The starting design was a nanobody set against mycobacterial persistence regulator A from Betaproteobacteria, whose sequence here may represent a single domain.

Target: MVMIADDSKVVRVKTSRLLTAHRYQVLMAEDGLDAARQIEISAPDVLVTDVDMPGMNGLQLSRQLRDNPRTAHLPIIMVTSDNEQLRADAAAAGVNVVLGKPYPEEQLISHIQQLLRSQAGA

Starting nanobody: DVQLVESGGGLVQAGGSLRLSCAASGFTFSSANMYWGRQAPGKGREWVSGITSRTGSTAYASSVKGRFTISRDNAKNTLYLQMNNLKPEDTALYYCVKSEMVYDPSTGIYLPISYWGQGTQVTVSS

Structure prediction before any mutation:
Amino acid sequence: MVMIADDSKVVRVKTSRLLTAHRYQVLMAEDGLDAARQIEISAPDVLVTDVDMPGMNGLQLSRQLRDNPRTAHLPIIMVTSDNEQLRADAAAAGVNVVLGKPYPEEQLISHIQQLLRSQAGA
Amino acid sequence: DVQLVESGGGLVQAGGSLRLSCAASGFTFSSANMYWGRQAPGKGREWVSGITSRTGSTAYASSVKGRFTISRDNAKNTLYLQMNNLKPEDTALYYCVKSEMVYDPSTGIYLPISYWGQGTQVTVSS
Repeated sequence: MVMIADDSKVVRVKTSRLLTAHRYQVLMAEDGLDAARQIEISAPDVLVTDVDMPGMNGLQLSRQLRDNPRTAHLPIIMVTSDNEQLRADAAAAGVNVVLGKPYPEEQLISHIQQLLRSQAGA
Repeated sequence: DVQLVESGGGLVQAGGSLRLSCAASGFTFSSANMYWGRQAPGKGREWVSGITSRTGSTAYASSVKGRFTISRDNAKNTLYLQMNNLKPEDTALYYCVKSEMVYDPSTGIYLPISYWGQGTQVTVSS
């Protein structure tokens, strides 16, 4: 189960098609508040979030998840138009992976697989 | 080196109570998020309850909420799980777990790495 949080419908649909092609079940959230609400009901195995979202941005979402014992270990991939300060802010918020746009589709899949393997092989 | 040593398991009749303890060493316990996991025969690992270090917030799996209570004693480096009104389906090997984020310079990512104790067996007879 992989959740996609992004305020762009085009990006949500494109990313969902990629993940579904690799046999992942997909949940979609239209922004950070929607993602937080859905995660409270049922947490995904991995969150793929954009940084720039209205209301609650990706950094705020990540911090909130890390403060909740149920989701404190949820792997988070943050997709962004990348800069050095944002990478530092992402690390401070507890983000596992920062993936710069545009990214090779196989790179996203590889990161998801690596994060899932690390939790299973503990 | 991280060490987690669980104790307090045993055989108990349905409706009974047990208190599990986890003695922790090799890290700054007061700064660590901790949780209890369990594995029943023939099943995968299940998250049972967690407690954060920063806020002391607790959470429980729906199957144990209202019956189990997680707590920590930072002065004694010990994590606890009070289990009340035990049911046969609670029968499992119970693990103390410390989780952390470890930077992997070869990939540039932060990996969630978990350290598990040896486990303590809880058996609930009907």

Residues are numbered sequentially along each chain, not by an antibody scheme. All structures and binding effects described here were computed, and only experiments could confirm them.

The nanobody's CDR2 covered the target's Pro69 loop, and its Arg54 formed a salt bridge with target Asp67. Nearby, binder Trp47 lay against target Arg70, and binder Tyr35 and Ser99 against target His73. In CDR3, the Tyr110 backbone hydrogen-bonded to target Asn96, while Ile109, Leu111 and Pro112 lined the target helix bearing Gln114, Ser118 and Gln119. This design served as the first lead.

The first variant, T107F/L111S, altered two CDR3 residues: Thr107, which grazed target Gln114, and Leu111, which rested on target Gln114 and Ser118. Relative to the current lead, it was predicted to be a poorer binder. No reliable placement emerged for either new residue. Serine may have been too small to cover the helix, but the bulky phenylalanine could also have been responsible.

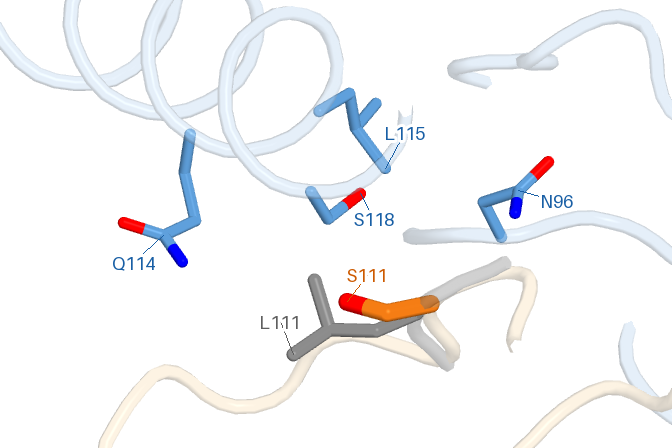
L111S beside target Gln114 and Ser118, with the old side chain gray, the new one orange and target residues blue. Only one of the repeated predictions is pictured each time, with dashes for its possible hydrogen bonds; a bond that most other predictions lack is treated as absent in the text.

In A59S/I109V, the outgoing Ala59 touched target Pro69, and Ile109 touched target Val97 and Gln114. The variant was expected to leave the nanobody about as able to bind, so the lead was kept. Ser59 and Val109 preserved those contacts, Val109 also reached target His111 and Leu115, and binder Thr107 hydrogen-bonded to target Gln114. These additions brought no evident benefit.

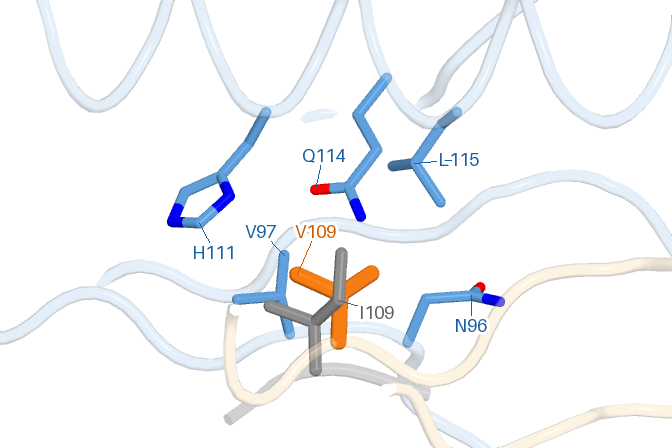
I109V among target Val97, His111, Gln114 and Leu115.

Y110L replaced the tyrosine that lay against target Asn96 and bonded to it through the main chain. According to the prediction, this variant bound much like the current lead, which stayed. Leucine kept the hydrogen bonds and touched target Gly94, while binder Ile109 lost target Gln114. Backbone bonds need no particular side chain, which probably explains the tolerance.

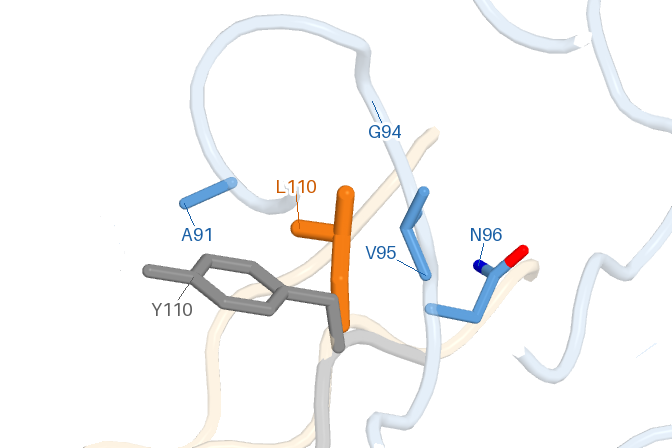
Y110L near target Gly94 and Asn96.

M101R/L111Y changed Met101, which only brushed target Arg66, Ala72, His73 and Asn96, along with Leu111 on target Gln114 and Ser118. The pair raised predicted affinity and became the current lead. Arg101 met target Gly94, despite the like charge of nearby target Arg66. Tyr111 kept leucine's partners, and binder Pro112 settled against target Ser118. A broad ring with a polar tip may suit this polar stretch of helix, although neither change was tested alone.

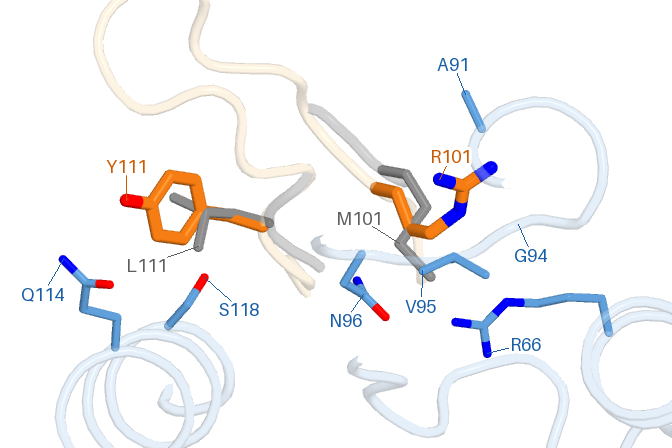
M101R/L111Y with target Arg66, Gly94, Gln114 and Ser118.

Y110N/Y111L removed both neighboring tyrosines, the first now resting on target Ala91 and Asn96, the second on target Gln114 and Ser118. Compared with the current lead, this made a far poorer binder in the prediction. Asn110 retained the backbone bonds but lost target Ala91, and Leu111 only skimmed the helix. The hydrogen bonds apparently could not compensate for reduced side-chain packing.

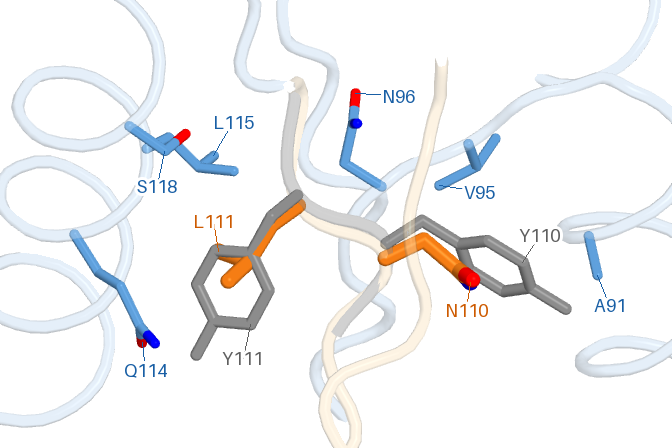
Y110N/Y111L facing target Ala91, Asn96, Gln114 and Ser118.

Y110F/Y111M revisited the same tyrosines, over target Ala91 and Asn96 and over the helix. The variant was predicted to leave the nanobody less able to bind. Phe110 reproduced the old contacts, whereas Met111 kept target Gln114 but exchanged target Ser118 for Leu115. That pointed to position 111 as the likelier cause, without proving it.

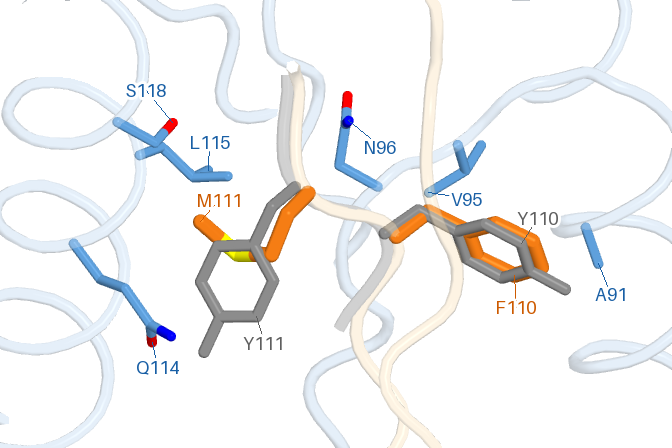
Y110F/Y111M beside target Ala91, Asn96, Gln114 and Leu115.

P112R replaced a proline that sat against target Leu115 and Ser118 and made a backbone hydrogen bond to the latter. By the calculation, it bound worse than the current lead. Arginine gave up these interactions for target His73, and binder Ser57 lost target Pro69. Proline's compact, rigid ring probably both fitted the helix and held the backbone in position.

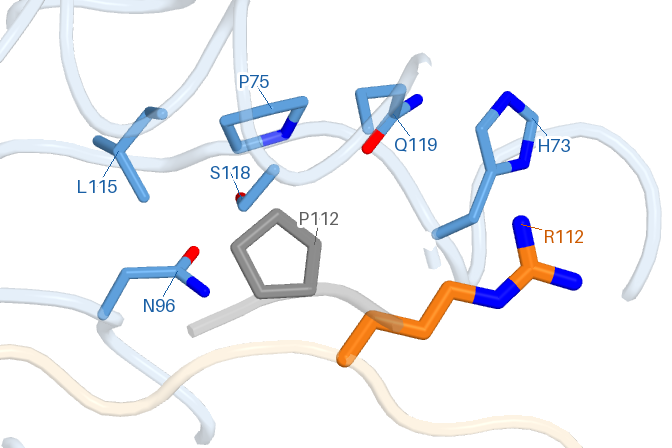
P112R with target His73, Leu115 and Ser118.

T52V/T58I changed two CDR2 threonines, Thr52 lying against target Pro69 and Thr58 hardly reaching it. Modelled affinity rose, and this variant became the current lead. Val52 touched target Asp67 as well as Pro69, binder Trp47 gained contact with that proline, and Ile58 remained peripheral. Exchanging a hydroxyl for a methyl group at 52 plausibly suited the nonpolar proline ring, though Ile58 may have contributed indirectly.

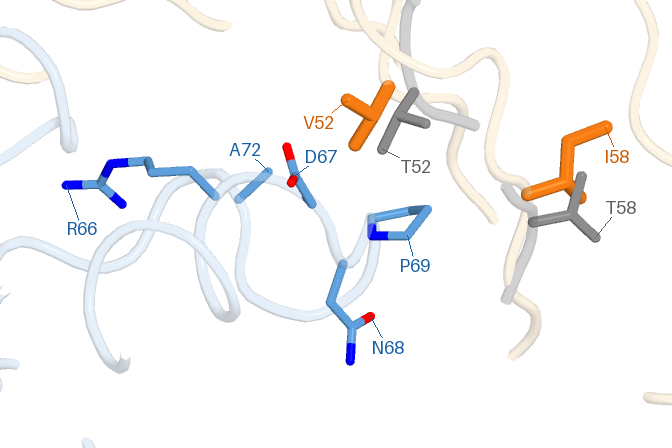
T52V/T58I near target Asp67 and Pro69.

V52Q/Y110M exchanged that valine, on target Asp67 and Pro69, and the tyrosine on target Ala91 and Asn96. Against the current lead, it was computed to be a weaker binder. Gln52 added a hydrogen bond to the backbone of target Arg66, but Met110 lost target Ala91, and binder Arg101 shifted from target Gly94 onto Arg66. The new bond may not have repaid the lost packing and the meeting of positive charges.

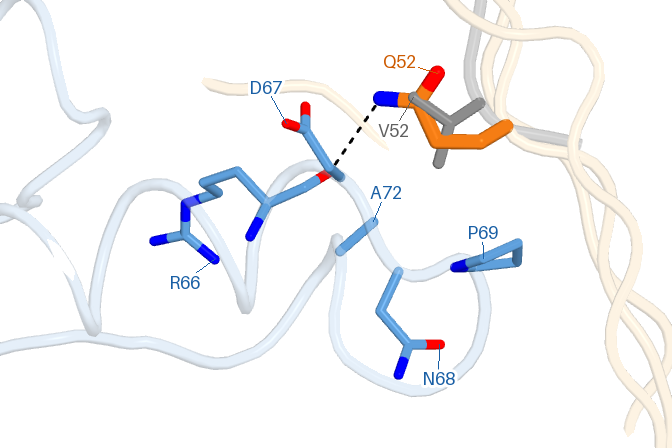
V52Q beside target Arg66, Asp67 and Pro69.

R54K/P112L altered the arginine paired with target Asp67 and the proline lying along target Leu115, Ser118 and Gln119. The variant was expected to be far less able to bind. Lysine, although still positive, found no lasting partner, and Leu112 touched target His73 and Gln119 without proline's backbone hydrogen bonds. Weakening two separate patches at once could explain the size of the drop.

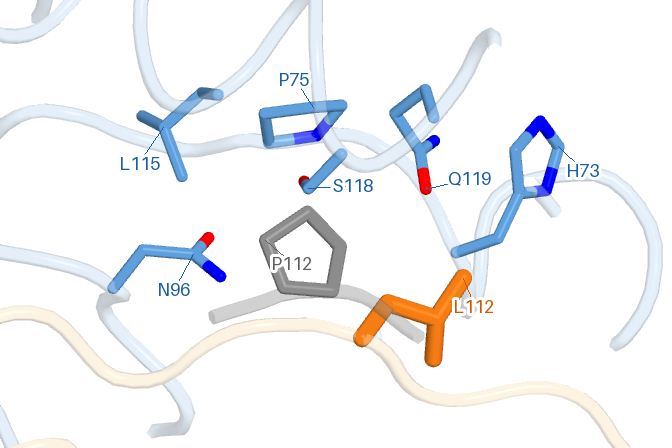
P112L with target His73, Leu115, Ser118 and Gln119.

R54Y/S114Q changed the same salt-bridging arginine and Ser114, which lightly touched target Gly121 and Ala122. According to the prediction, it bound about as well as the current lead, which was retained. Tyr54 made no stable contact, but Gln114 of the binder reached target Gln119, and binder Arg101 hydrogen-bonded to the backbone of target Gly94. Either these gains offset the lost salt bridge, or the bridge contributed little.

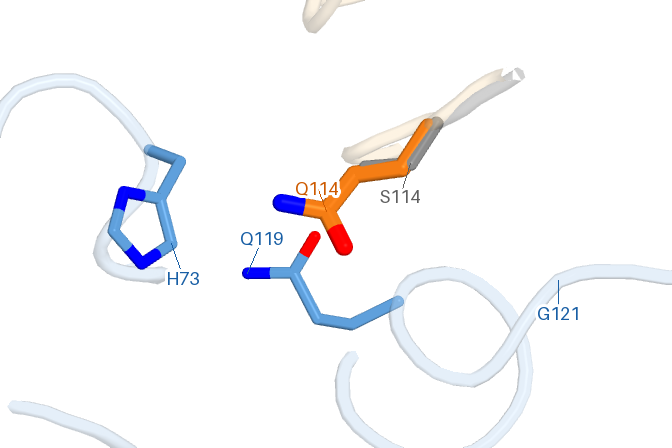
S114Q near target Gln119 and Gly121.

S99T added a methyl group to a CDR3 serine that by now only grazed target His73. This raised predicted affinity, making it the current lead. Thr99 rested against the histidine and binder Ile109 gained target His111, although the binder's Tyr60 backbone lost a hydrogen bond to target Arg70. The methyl group probably filled a small gap beside the histidine ring.

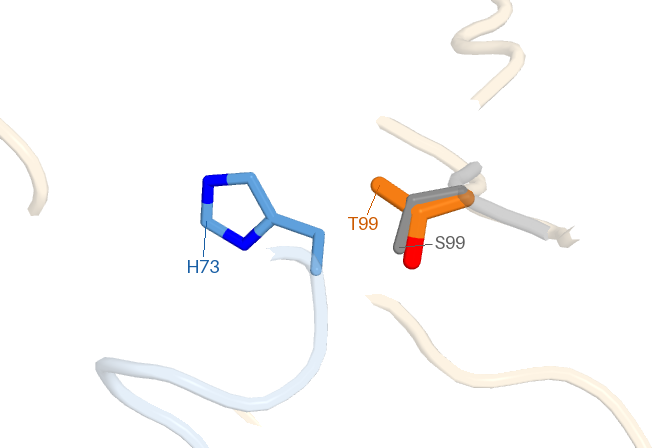
S99T next to target His73.

V52S/R54Y replaced both the valine over target Asp67 and Pro69 and the arginine paired with that aspartate. Relative to the current lead, it made a much poorer binder in the model. Ser52 and binder Thr55 formed new hydrogen bonds to target Asp67, and Tyr54 lay against it. Since Tyr54 had been tolerated in another pairing, suspicion fell on losing valine's nonpolar bulk, alone or together with the salt bridge.

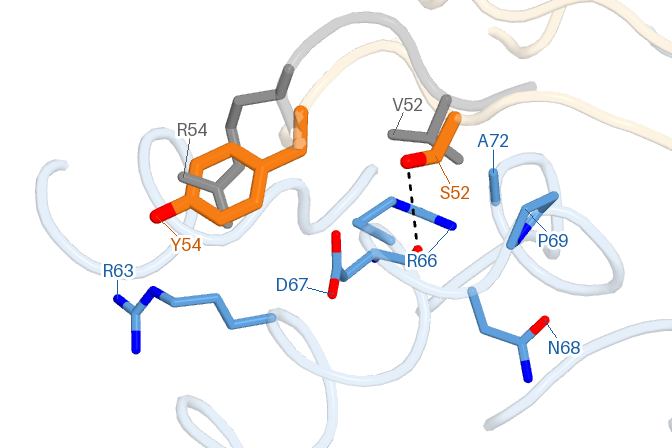
V52S/R54Y around target Asp67 and Pro69.

Y35R/S114Y changed Tyr35 of CDR1, which no longer held a consistent target contact, and Ser114, at the fringe of target Ala122. The variant was predicted to be less able to bind. Arg35 scarcely reached the target, while Tyr114 leaned on target Ala122. Binder Pro112 lost target Leu115 and its hydrogen bond to target Ser118, so disturbance of CDR3 may have outweighed the gains.

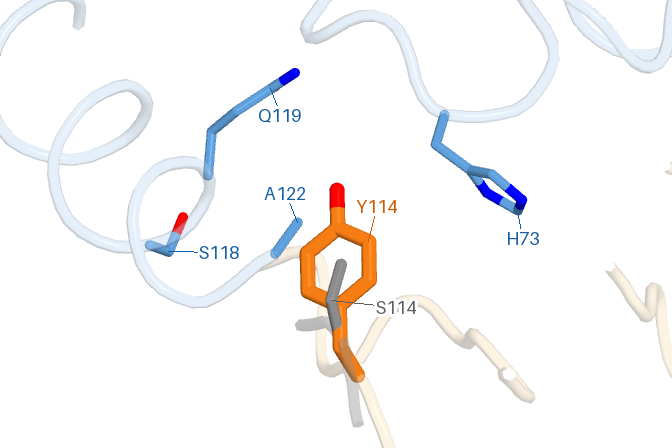
S114Y near target Ser118, Gln119 and Ala122.

N33S shortened a CDR1 residue that merely brushed target Ala72. The calculation had it binding far worse than the current lead. Ser33 had no persistent target contact, and so small a loss does not explain the result. Asn33 may have supported the shape of the binding loops.

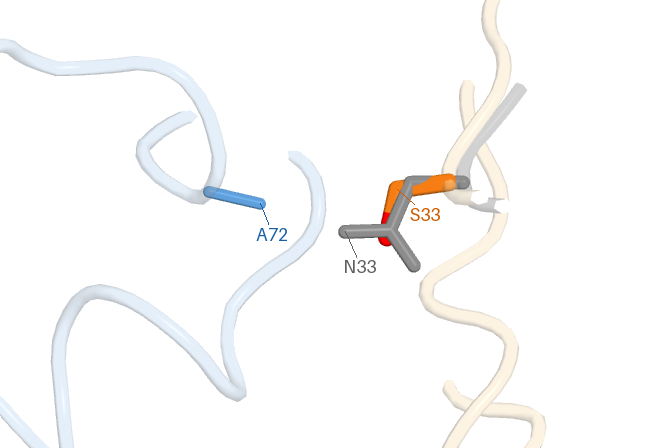
N33S beside target Ala72.

I51G/S114D changed two marginal residues, Ile51 near target Pro69 and Ser114 near target Ala122. Together they lowered computed affinity. Gly51 stayed marginal and Asp114 touched target Gln119, but binder Ile109 lost target His111 and binder Pro112 lost its packing against target Ser118. Glycine may also have loosened CDR2, as the isoleucine here usually supports the nanobody's fold.

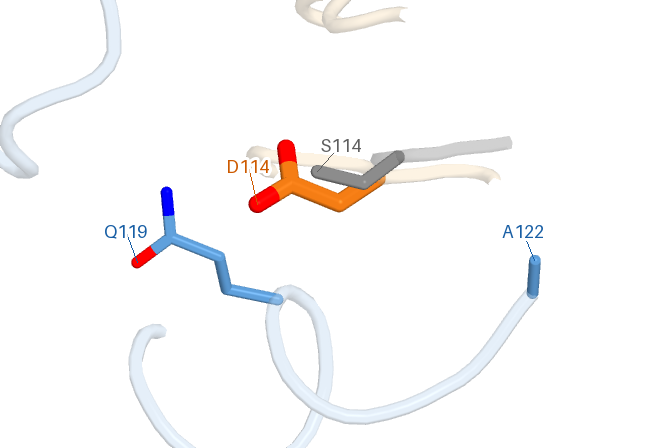
S114D with target Gln119 and Ala122.

Y35L/P112A replaced the tyrosine that lacked a regular target partner and the proline on target Leu115, Ser118 and Gln119. Compared with the current lead, it was predicted to be a far poorer binder. Neither new residue held on to the target, and binder Thr99 lost target His73. This again suggested a need for proline, although Tyr35 might have been bracing its neighbors.

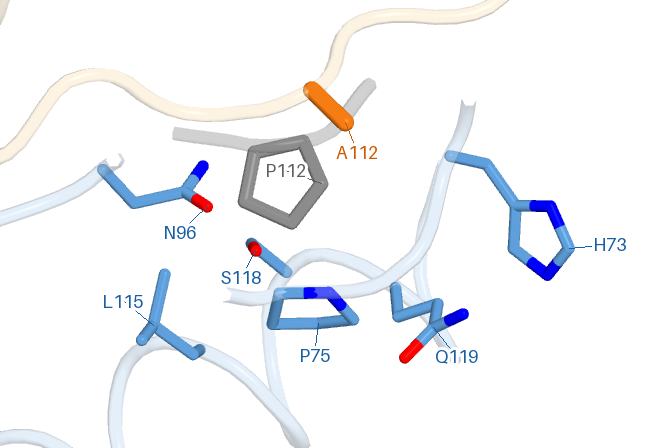
P112A facing target Leu115, Ser118 and Gln119.

G50F/Y111F changed Gly50, which just reached target Pro69, and Tyr111 on target Gln114 and Ser118. The variant was expected to leave the nanobody much less able to bind. Phe111 kept tyrosine's partners and added target Leu115. Phe50 pressed against target Pro69 and Ala72, while binder Trp47 lost target Pro69 and Arg70. The new ring at 50 probably crowded out the tryptophan, though the missing hydroxyl at 111 could also have mattered.

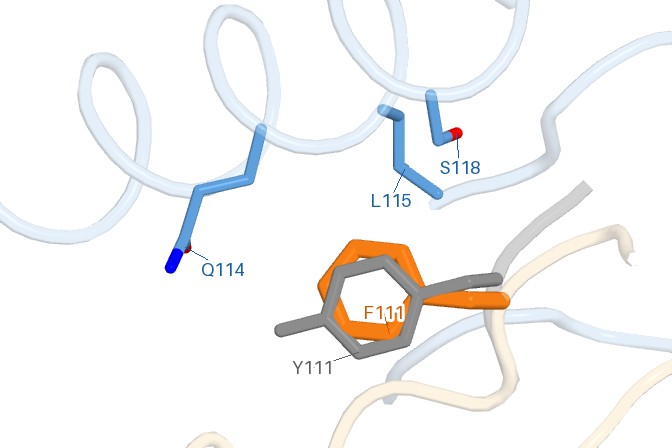
Y111F against target Gln114, Leu115 and Ser118.

The best design overall therefore carried T52V/T58I/S99T/M101R/L111Y. It was predicted to bind far better than the starting nanobody, with a confidently modelled interface.

Final nanobody: DVQLVESGGGLVQAGGSLRLSCAASGFTFSSANMYWGRQAPGKGREWVSGIVSRTGSIAYASSVKGRFTISRDNAKNTLYLQMNNLKPEDTALYYCVKTERVYDPSTGIYYPISYWGQGTQVTVSS

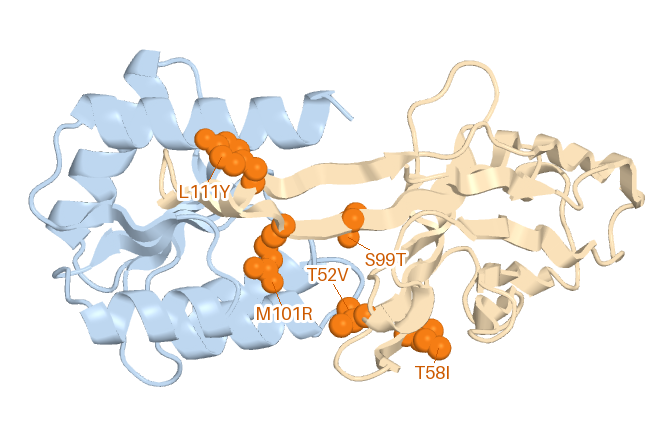
The final complex, with the target pale blue, the binder pale orange and side chains differing from the start as orange spheres.

For this target, the predictions favored close packing on both the Pro69 loop and the helix around Ser118. On the loop, they favored a compact nonpolar valine at binder position 52, accepted together with Ile58, and room for Trp47 beside Gly50. Binder Arg54 supplied a salt bridge to target Asp67, though one variant managed without it. Target His73 was best served by threonine at binder position 99.

Along the helix, the predictions favored proline at binder position 112, tyrosine at 111, which arrived with Arg101, and a branched nonpolar residue at 109. Binder position 110 bonded to target Asn96 through its backbone, with tyrosine or leucine as an acceptable side chain. Changes to avoid included replacing binder Pro112 or shortening Asn33 to serine and, on the less certain evidence of paired changes, polar residues at 52, bulk at 50 and glycine at 51. Extra hydrogen bonds or contacts at the rim did not improve predicted binding when the central packing suffered.